The target is a DUF6894 family protein from Hyphomicrobiales.

Target sequence: MPHYFFDIQDDHHCAYDDIGFDCDDVEAVRCHALAALPTLARDAGPDGDRQVISVLVRDAEGGRILKASLTLTVEWDETAGSPPDDPSS

Starting nanobody, numbered sequentially along the chain: QVQLVESGGGSVQAGGSLRLSCAASGKTLSDYNLGWFRQAPGKEREGVAALRTAFGMAYYADSVKGRFTVSLDNAKNTVYLQMNSLKPEDTALYYCAAVERRFIFKLDESDFDYWGQGTQVTVSA

The predicted pose of the binder on its target:
């Protein structure tokens, strides 16, 4: 079974996978990476008005296979007045 | 707070097998990253295996790859360490560990917050 490494990146940190995981093929790799993203976002919690969480997958030779990302954004209407965490202050 | 209790330790001859169990109370283990560590007499505690539950992925120290398997039983809220082809060098006090699921994870005890009391494994030549 092929062996892949699943690194995690956010705006503040990069966590390297030193051991890796056996997957049947690249489609399984893609599925594992995508399935983990909502859980990783929930664990990270809110982090400002823009947050990007990524899984970077490498093969056993160090070759990049894919990068899967989840982006959370909050957009404030200029005319809505100050939100609770007003960024202008 | 999660509370962890290990069991399944004992004595076995080299080449034998043991399965360690770590039962949790208070919290659901699938919400945590999980690890197994060991400490041999006179040595520092070292990581043996870890499970990244968000991915369902297992990590192993080089010294145990292909011999040990970590798994989680959600229904029993118990994490296992299956140890096969045991060697005298595997003799140690084995600890179950957990930490709230985070982005960054290594097989390093400094990344774990909750620990069991340990269970002794002794492998005779």

All structures and effects on binding described here were computed, and none was measured.

## Trial 1: R102H

R102H, in the nanobody's CDR3, was predicted to be helpful and was carried forward. Arg102 had only grazed the target's Asp43, and His102 made no consistent contact with the target. The contacts therefore did not account for the gain.

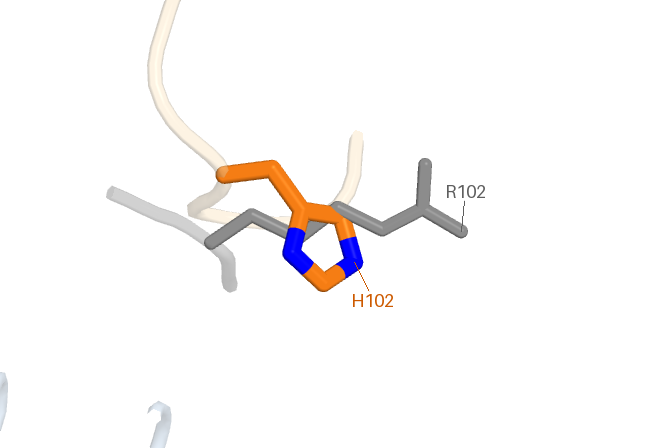
Close-up of R102H, with the old side chain in gray and the new one in orange; target residues, blue in these views, lie too far away to be drawn here. The close-ups each come from a single predicted structure, whose polar contacts are dashed; some don't hold up in repeat predictions, and the text doesn't count them.

## Trial 2: A54G

The CDR2 mutation A54G was strongly disfavored by the calculation. Ala54 had rested against Thr39 on a target helix, whereas the glycine variant could not be placed on the target with confidence. Glycine removes the methyl group and loosens the backbone, and either change may have unsettled the loop.

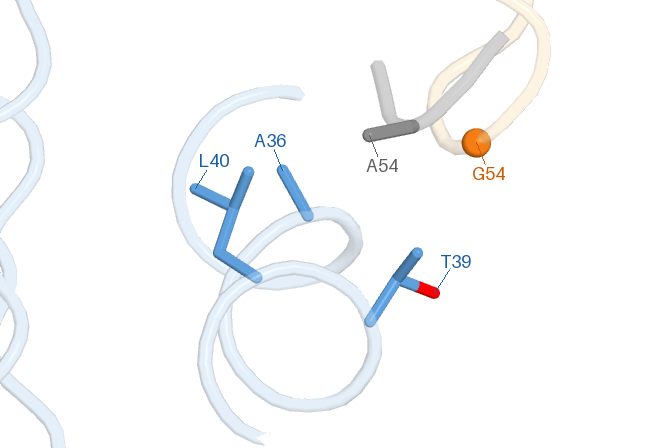
A54G with target residues Ala36, Thr39 and Leu40.

## Trial 3: M57P

With M57P in CDR2, the modelled interaction became much weaker. Met57 had lain against the target's Phe6, Phe21 and His32, and no reliable binding mode emerged with proline. The long, flexible methionine probably suited this aromatic cluster, while proline has less reach and constrains the backbone.

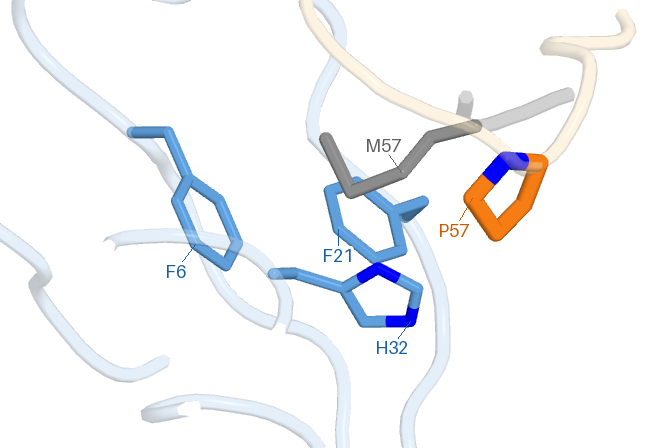
M57P with target residues Phe6, Phe21 and His32.

## Trial 4: L107F

L107F, in CDR3, was predicted to be harmless but of no benefit, and the working design kept leucine. Both side chains packed against Ile19 in a target loop. This contact appeared to accept either an aliphatic or an aromatic partner, with no reward for the extra bulk.

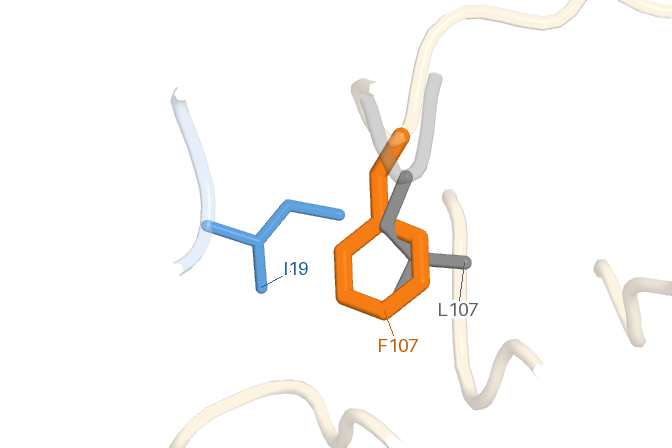
L107F with target residue Ile19.

## Trial 5: Y59I

Y59I, in CDR2, gave a far poorer predicted binder. Tyr59 had covered the target's Ile19 and Gly20, and the isoleucine variant had no dependable position on the target. Hydrophobicity alone was evidently insufficient: a flat ring may lie over this stretch of loop in a way that a shorter, branched side chain cannot.

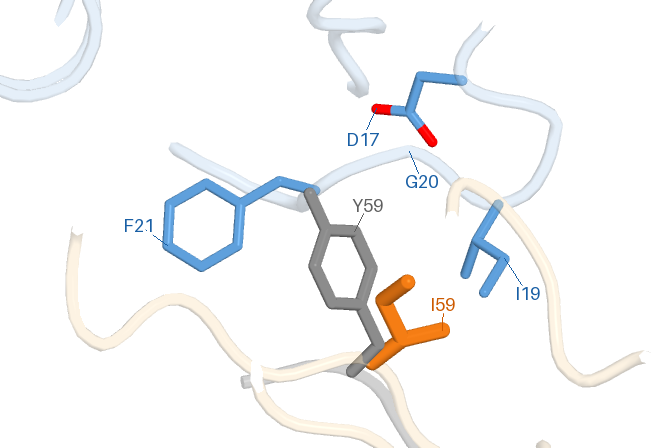
Y59I with target residues Asp17, Ile19, Gly20 and Phe21.

## Trial 6: R52D

The CDR2 mutation R52D was computed to be highly unfavorable. Arg52 had formed a hydrogen bond to the backbone of the target's Phe6 and a salt bridge with its Asp17. With aspartate, the arrangement of the complex became uncertain. The short acidic side chain probably could replace neither interaction, and it would also be expected to repel Asp17.

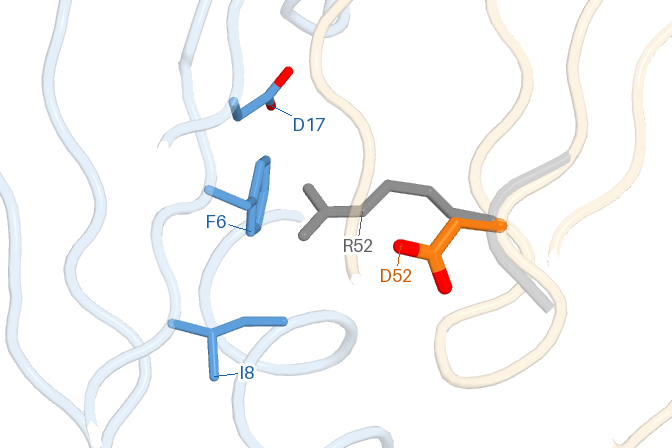
R52D with target residues Phe6, Ile8 and Asp17.

## Trial 7: K106I

K106I, in CDR3, was predicted to be very harmful. Lys106 had made only marginal contact with the target's Asp18 and Ile19, yet the variant yielded no trustworthy complex. So light a contact hardly explained the size of the loss, although a positive charge may matter beside this acidic loop, and the branched isoleucine may have altered the shape of CDR3.

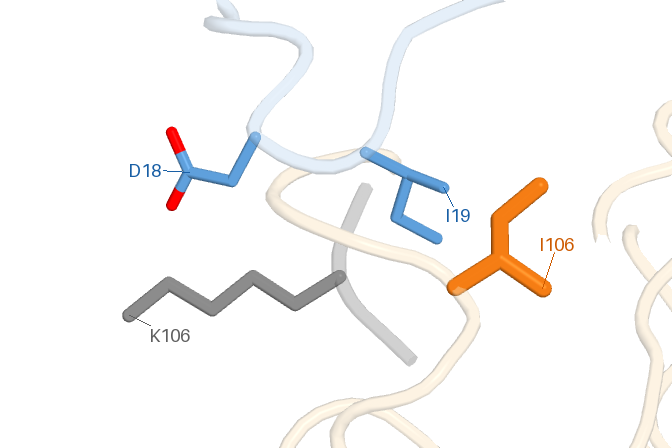
K106I with target residues Asp18 and Ile19.

## Trial 8: F105W

F105W, in CDR3, strengthened the modelled interaction and joined R102H in the working design. Phe105 had packed against the target's Ile19 alone, while Trp105 kept that contact and also reached Asp17. The broader indole ring probably covered more of the target loop.

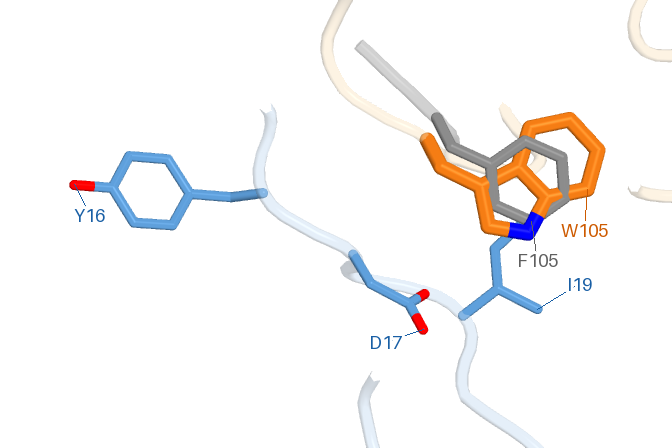
F105W with target residues Tyr16, Asp17 and Ile19.

## Trial 9: G56N

The calculation strongly disfavored G56N, in CDR2, and the working design was left unchanged. Gly56 had just brushed the target's His32, and the asparagine variant was not docked with any confidence. The contacts offered no clear reason for the loss.

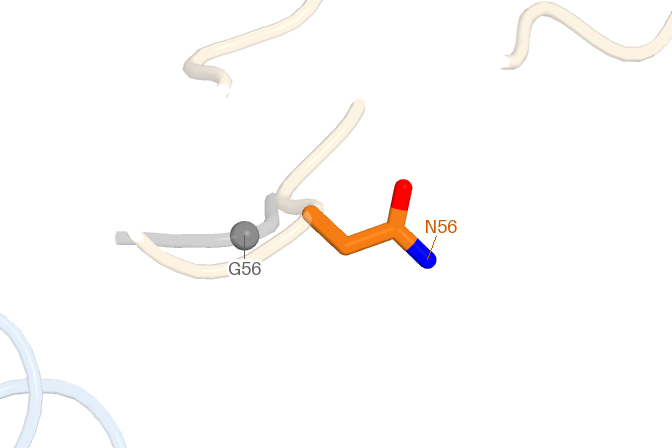
G56N, with no target residue near enough to be drawn.

## Trial 10: R101N

R101N, in CDR3, produced a better predicted binder and was retained. Arg101 had formed a salt bridge with the target's Asp43, but it had also sat close to the like charge of the target's Arg42. Asn101 gave up the salt bridge and only skimmed Asp43.

Meanwhile, the nanobody's neighboring His102 gained packing against the target's Thr39 and hydrogen bonds to Asp43, one of them through backbone. The smaller, neutral asparagine probably relieved repulsion and let His102 settle onto the helix.

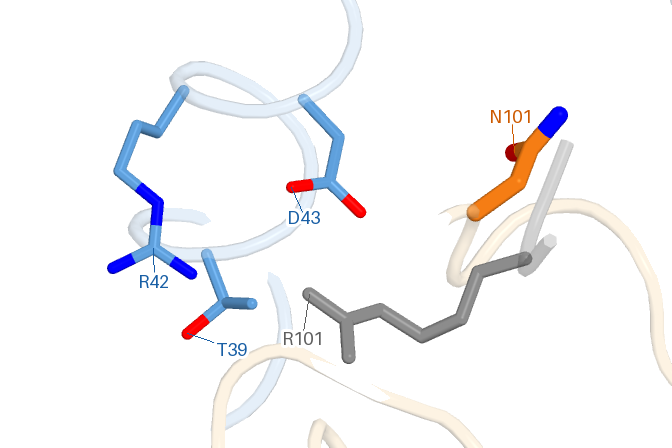
R101N with target residues Thr39, Arg42 and Asp43.

## Trial 11: H102R

H102R, which restored the original CDR3 residue, was computed to be unfavorable, so histidine stayed. His102 had packed against the target's Thr39 and Asp43 and hydrogen-bonded to the latter. Arg102 exchanged these contacts for a salt bridge with Asp43, which brought it near the target's Arg42, and the nanobody's Phe103 lost its packing on Asp43. As at position 101, a salt bridge seemed not to repay the cost of approaching another arginine.

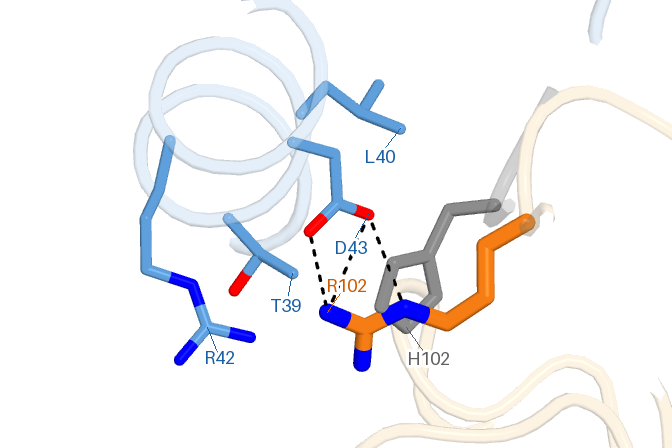
H102R with target residues Thr39, Leu40, Arg42 and Asp43.

## Trial 12: G56N

G56N was tried again in CDR2, now on a working design that included R101N. This time it was favored by the calculation and was adopted. Like glycine, Asn56 made only glancing contact with the target's His32. Elsewhere in the nanobody, His102 lost its backbone hydrogen bond to the target's Asp43, and Phe103 no longer packed against Asp43 or Ala44.

These changes did not explain the gain. The contrast with trial 9 suggested that the effect of this mutation depended on the rest of the nanobody, or that the prediction at this position was unstable.

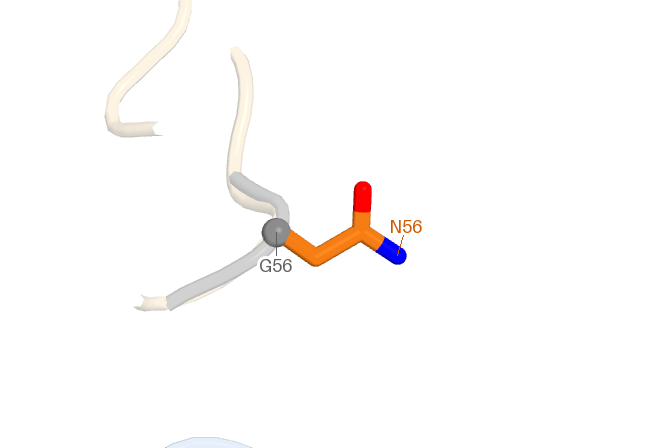
G56N, with all target residues too distant to be shown.

## Trial 13: A54Q

A54Q, in CDR2, greatly weakened the modelled interaction. Alanine had packed against the target's Thr39, and no convincing complex was obtained with glutamine. Taken with A54G, this suggested a snug site against the helix, where a methyl group fitted but a longer polar side chain found too little room.

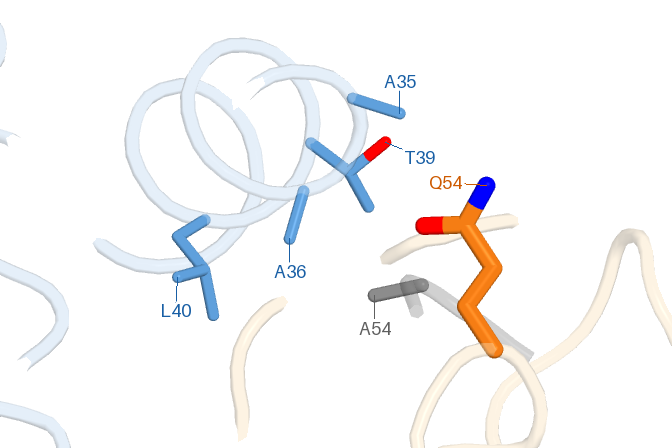
A54Q with target residues Ala35, Ala36, Thr39 and Leu40.

## Trial 14: F55T

The CDR2 mutation F55T was predicted to be severely harmful. Phe55 had packed against Phe6, Ile8 and Val55 on the target's strands and Ala36 and Leu40 on its helix, and had formed a backbone hydrogen bond with the target's His32. The threonine variant had no well-defined binding mode. A small polar side chain presumably left this hydrophobic pocket largely empty.

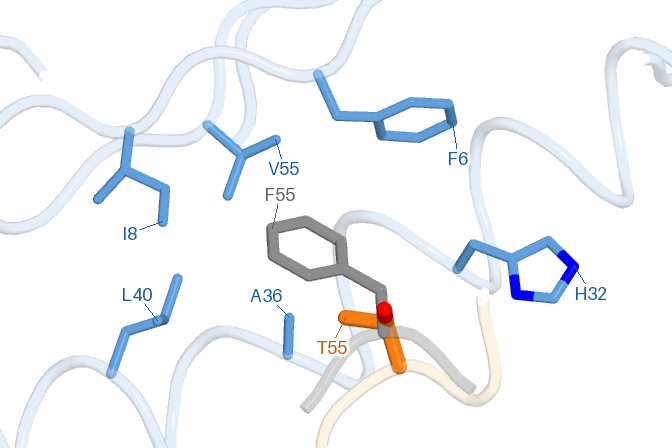
F55T with target residues Phe6, Ile8, His32, Ala36, Leu40 and Val55.

## Trial 15: F55I

F55I, at the same CDR2 position, made for a much poorer predicted binder. Ile55 kept the packing against the target's Ile8, Ala36 and Leu40, but lost Phe6, Val55 and the hydrogen bond to His32.

The nanobody also shifted on the target. Its Arg52 lost both the hydrogen bond to Phe6 and the salt bridge with Asp17, and its Asp31 parted from the target's Arg42. New contacts, from its Asn33, Met57 and Ala58 to the target's Asp43, Ile8 and Ile19 respectively, did not compensate. The pocket appeared to need the size and shape of the aromatic ring as well as its hydrophobicity.

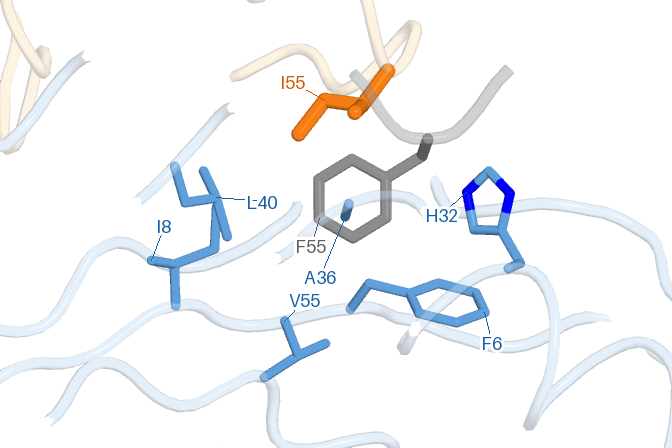
F55I with target residues Phe6, Ile8, His32, Ala36, Leu40 and Val55.

## Trial 16: A58T

A58T, in CDR2, was disfavored by the calculation and was not kept. Alanine and threonine each made only faint contact with the target's Phe21, but in the variant the nanobody's Lys106 lost a salt bridge with the target's Asp18. The penalty may thus have been indirect, arising from a small adjustment across the interface.

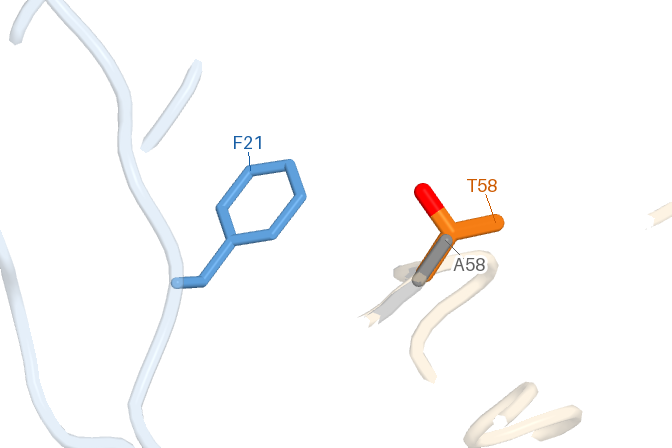
A58T with target residue Phe21.

## Final design and the target's preferences

The best design carried G56N+R101N+H102 side by side with Trp105, the result of the four retained mutations G56N+R101N+R102H+F105W. It was a far better predicted binder than the starting nanobody, and its interface was modelled with confidence.

Final sequence: QVQLVESGGGSVQAGGSLRLSCAASGKTLSDYNLGWFRQAPGKEREGVAALRTAFNMAYYADSVKGRFTVSLDNAKNTVYLQMNSLKPEDTALYYCAAVENHFIWKLDESDFDYWGQGTQVTVSA

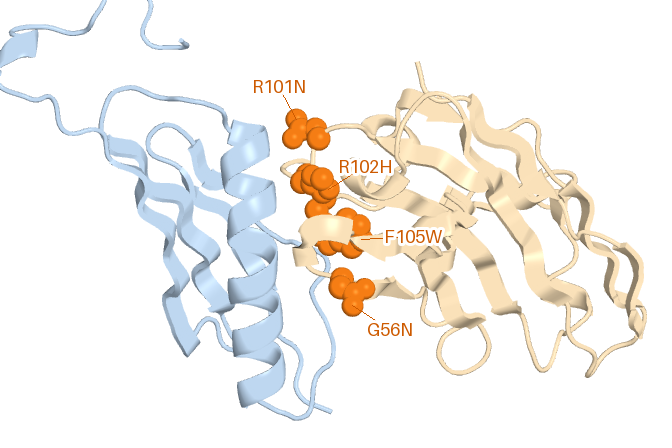
The whole final complex, with the target in pale blue, the nanobody in pale orange and the side chains that differ from the start as orange spheres.

The predictions favored an interface built around the nanobody's CDR2, with Phe55 filling the hydrophobic pocket between the target's strands and helix. Around it, they favored the small Ala54 against Thr39, the flexible Met57 against the aromatic cluster, and the long, basic Arg52 reaching Asp17 and the Phe6 backbone. The nanobody's Asn56 was favored in only one of two backgrounds.

Around the target's Ile19, the calculations preferred broad rings at nanobody positions 59 and 105, accepted leucine or phenylalanine at 107, and favored Lys106 beside the target's Asp18. Near the target's Arg42 and Asp43, they preferred the polar, largely uncharged Asn101 and His102. The nanobody's Phe103 packed on the target's Ile8 and Ala15, and its Asp31 and Lys65 formed salt bridges with Arg42 and Asp22, but these positions were not varied.

The predictions argued against smaller side chains at nanobody positions 55 and 59, glycine or glutamine at 54, proline at 57, threonine at 58, an acid at 52 and isoleucine at 106. They also disfavored arginine at 101 or 102, where reaching the target's Asp43 meant approaching its Arg42.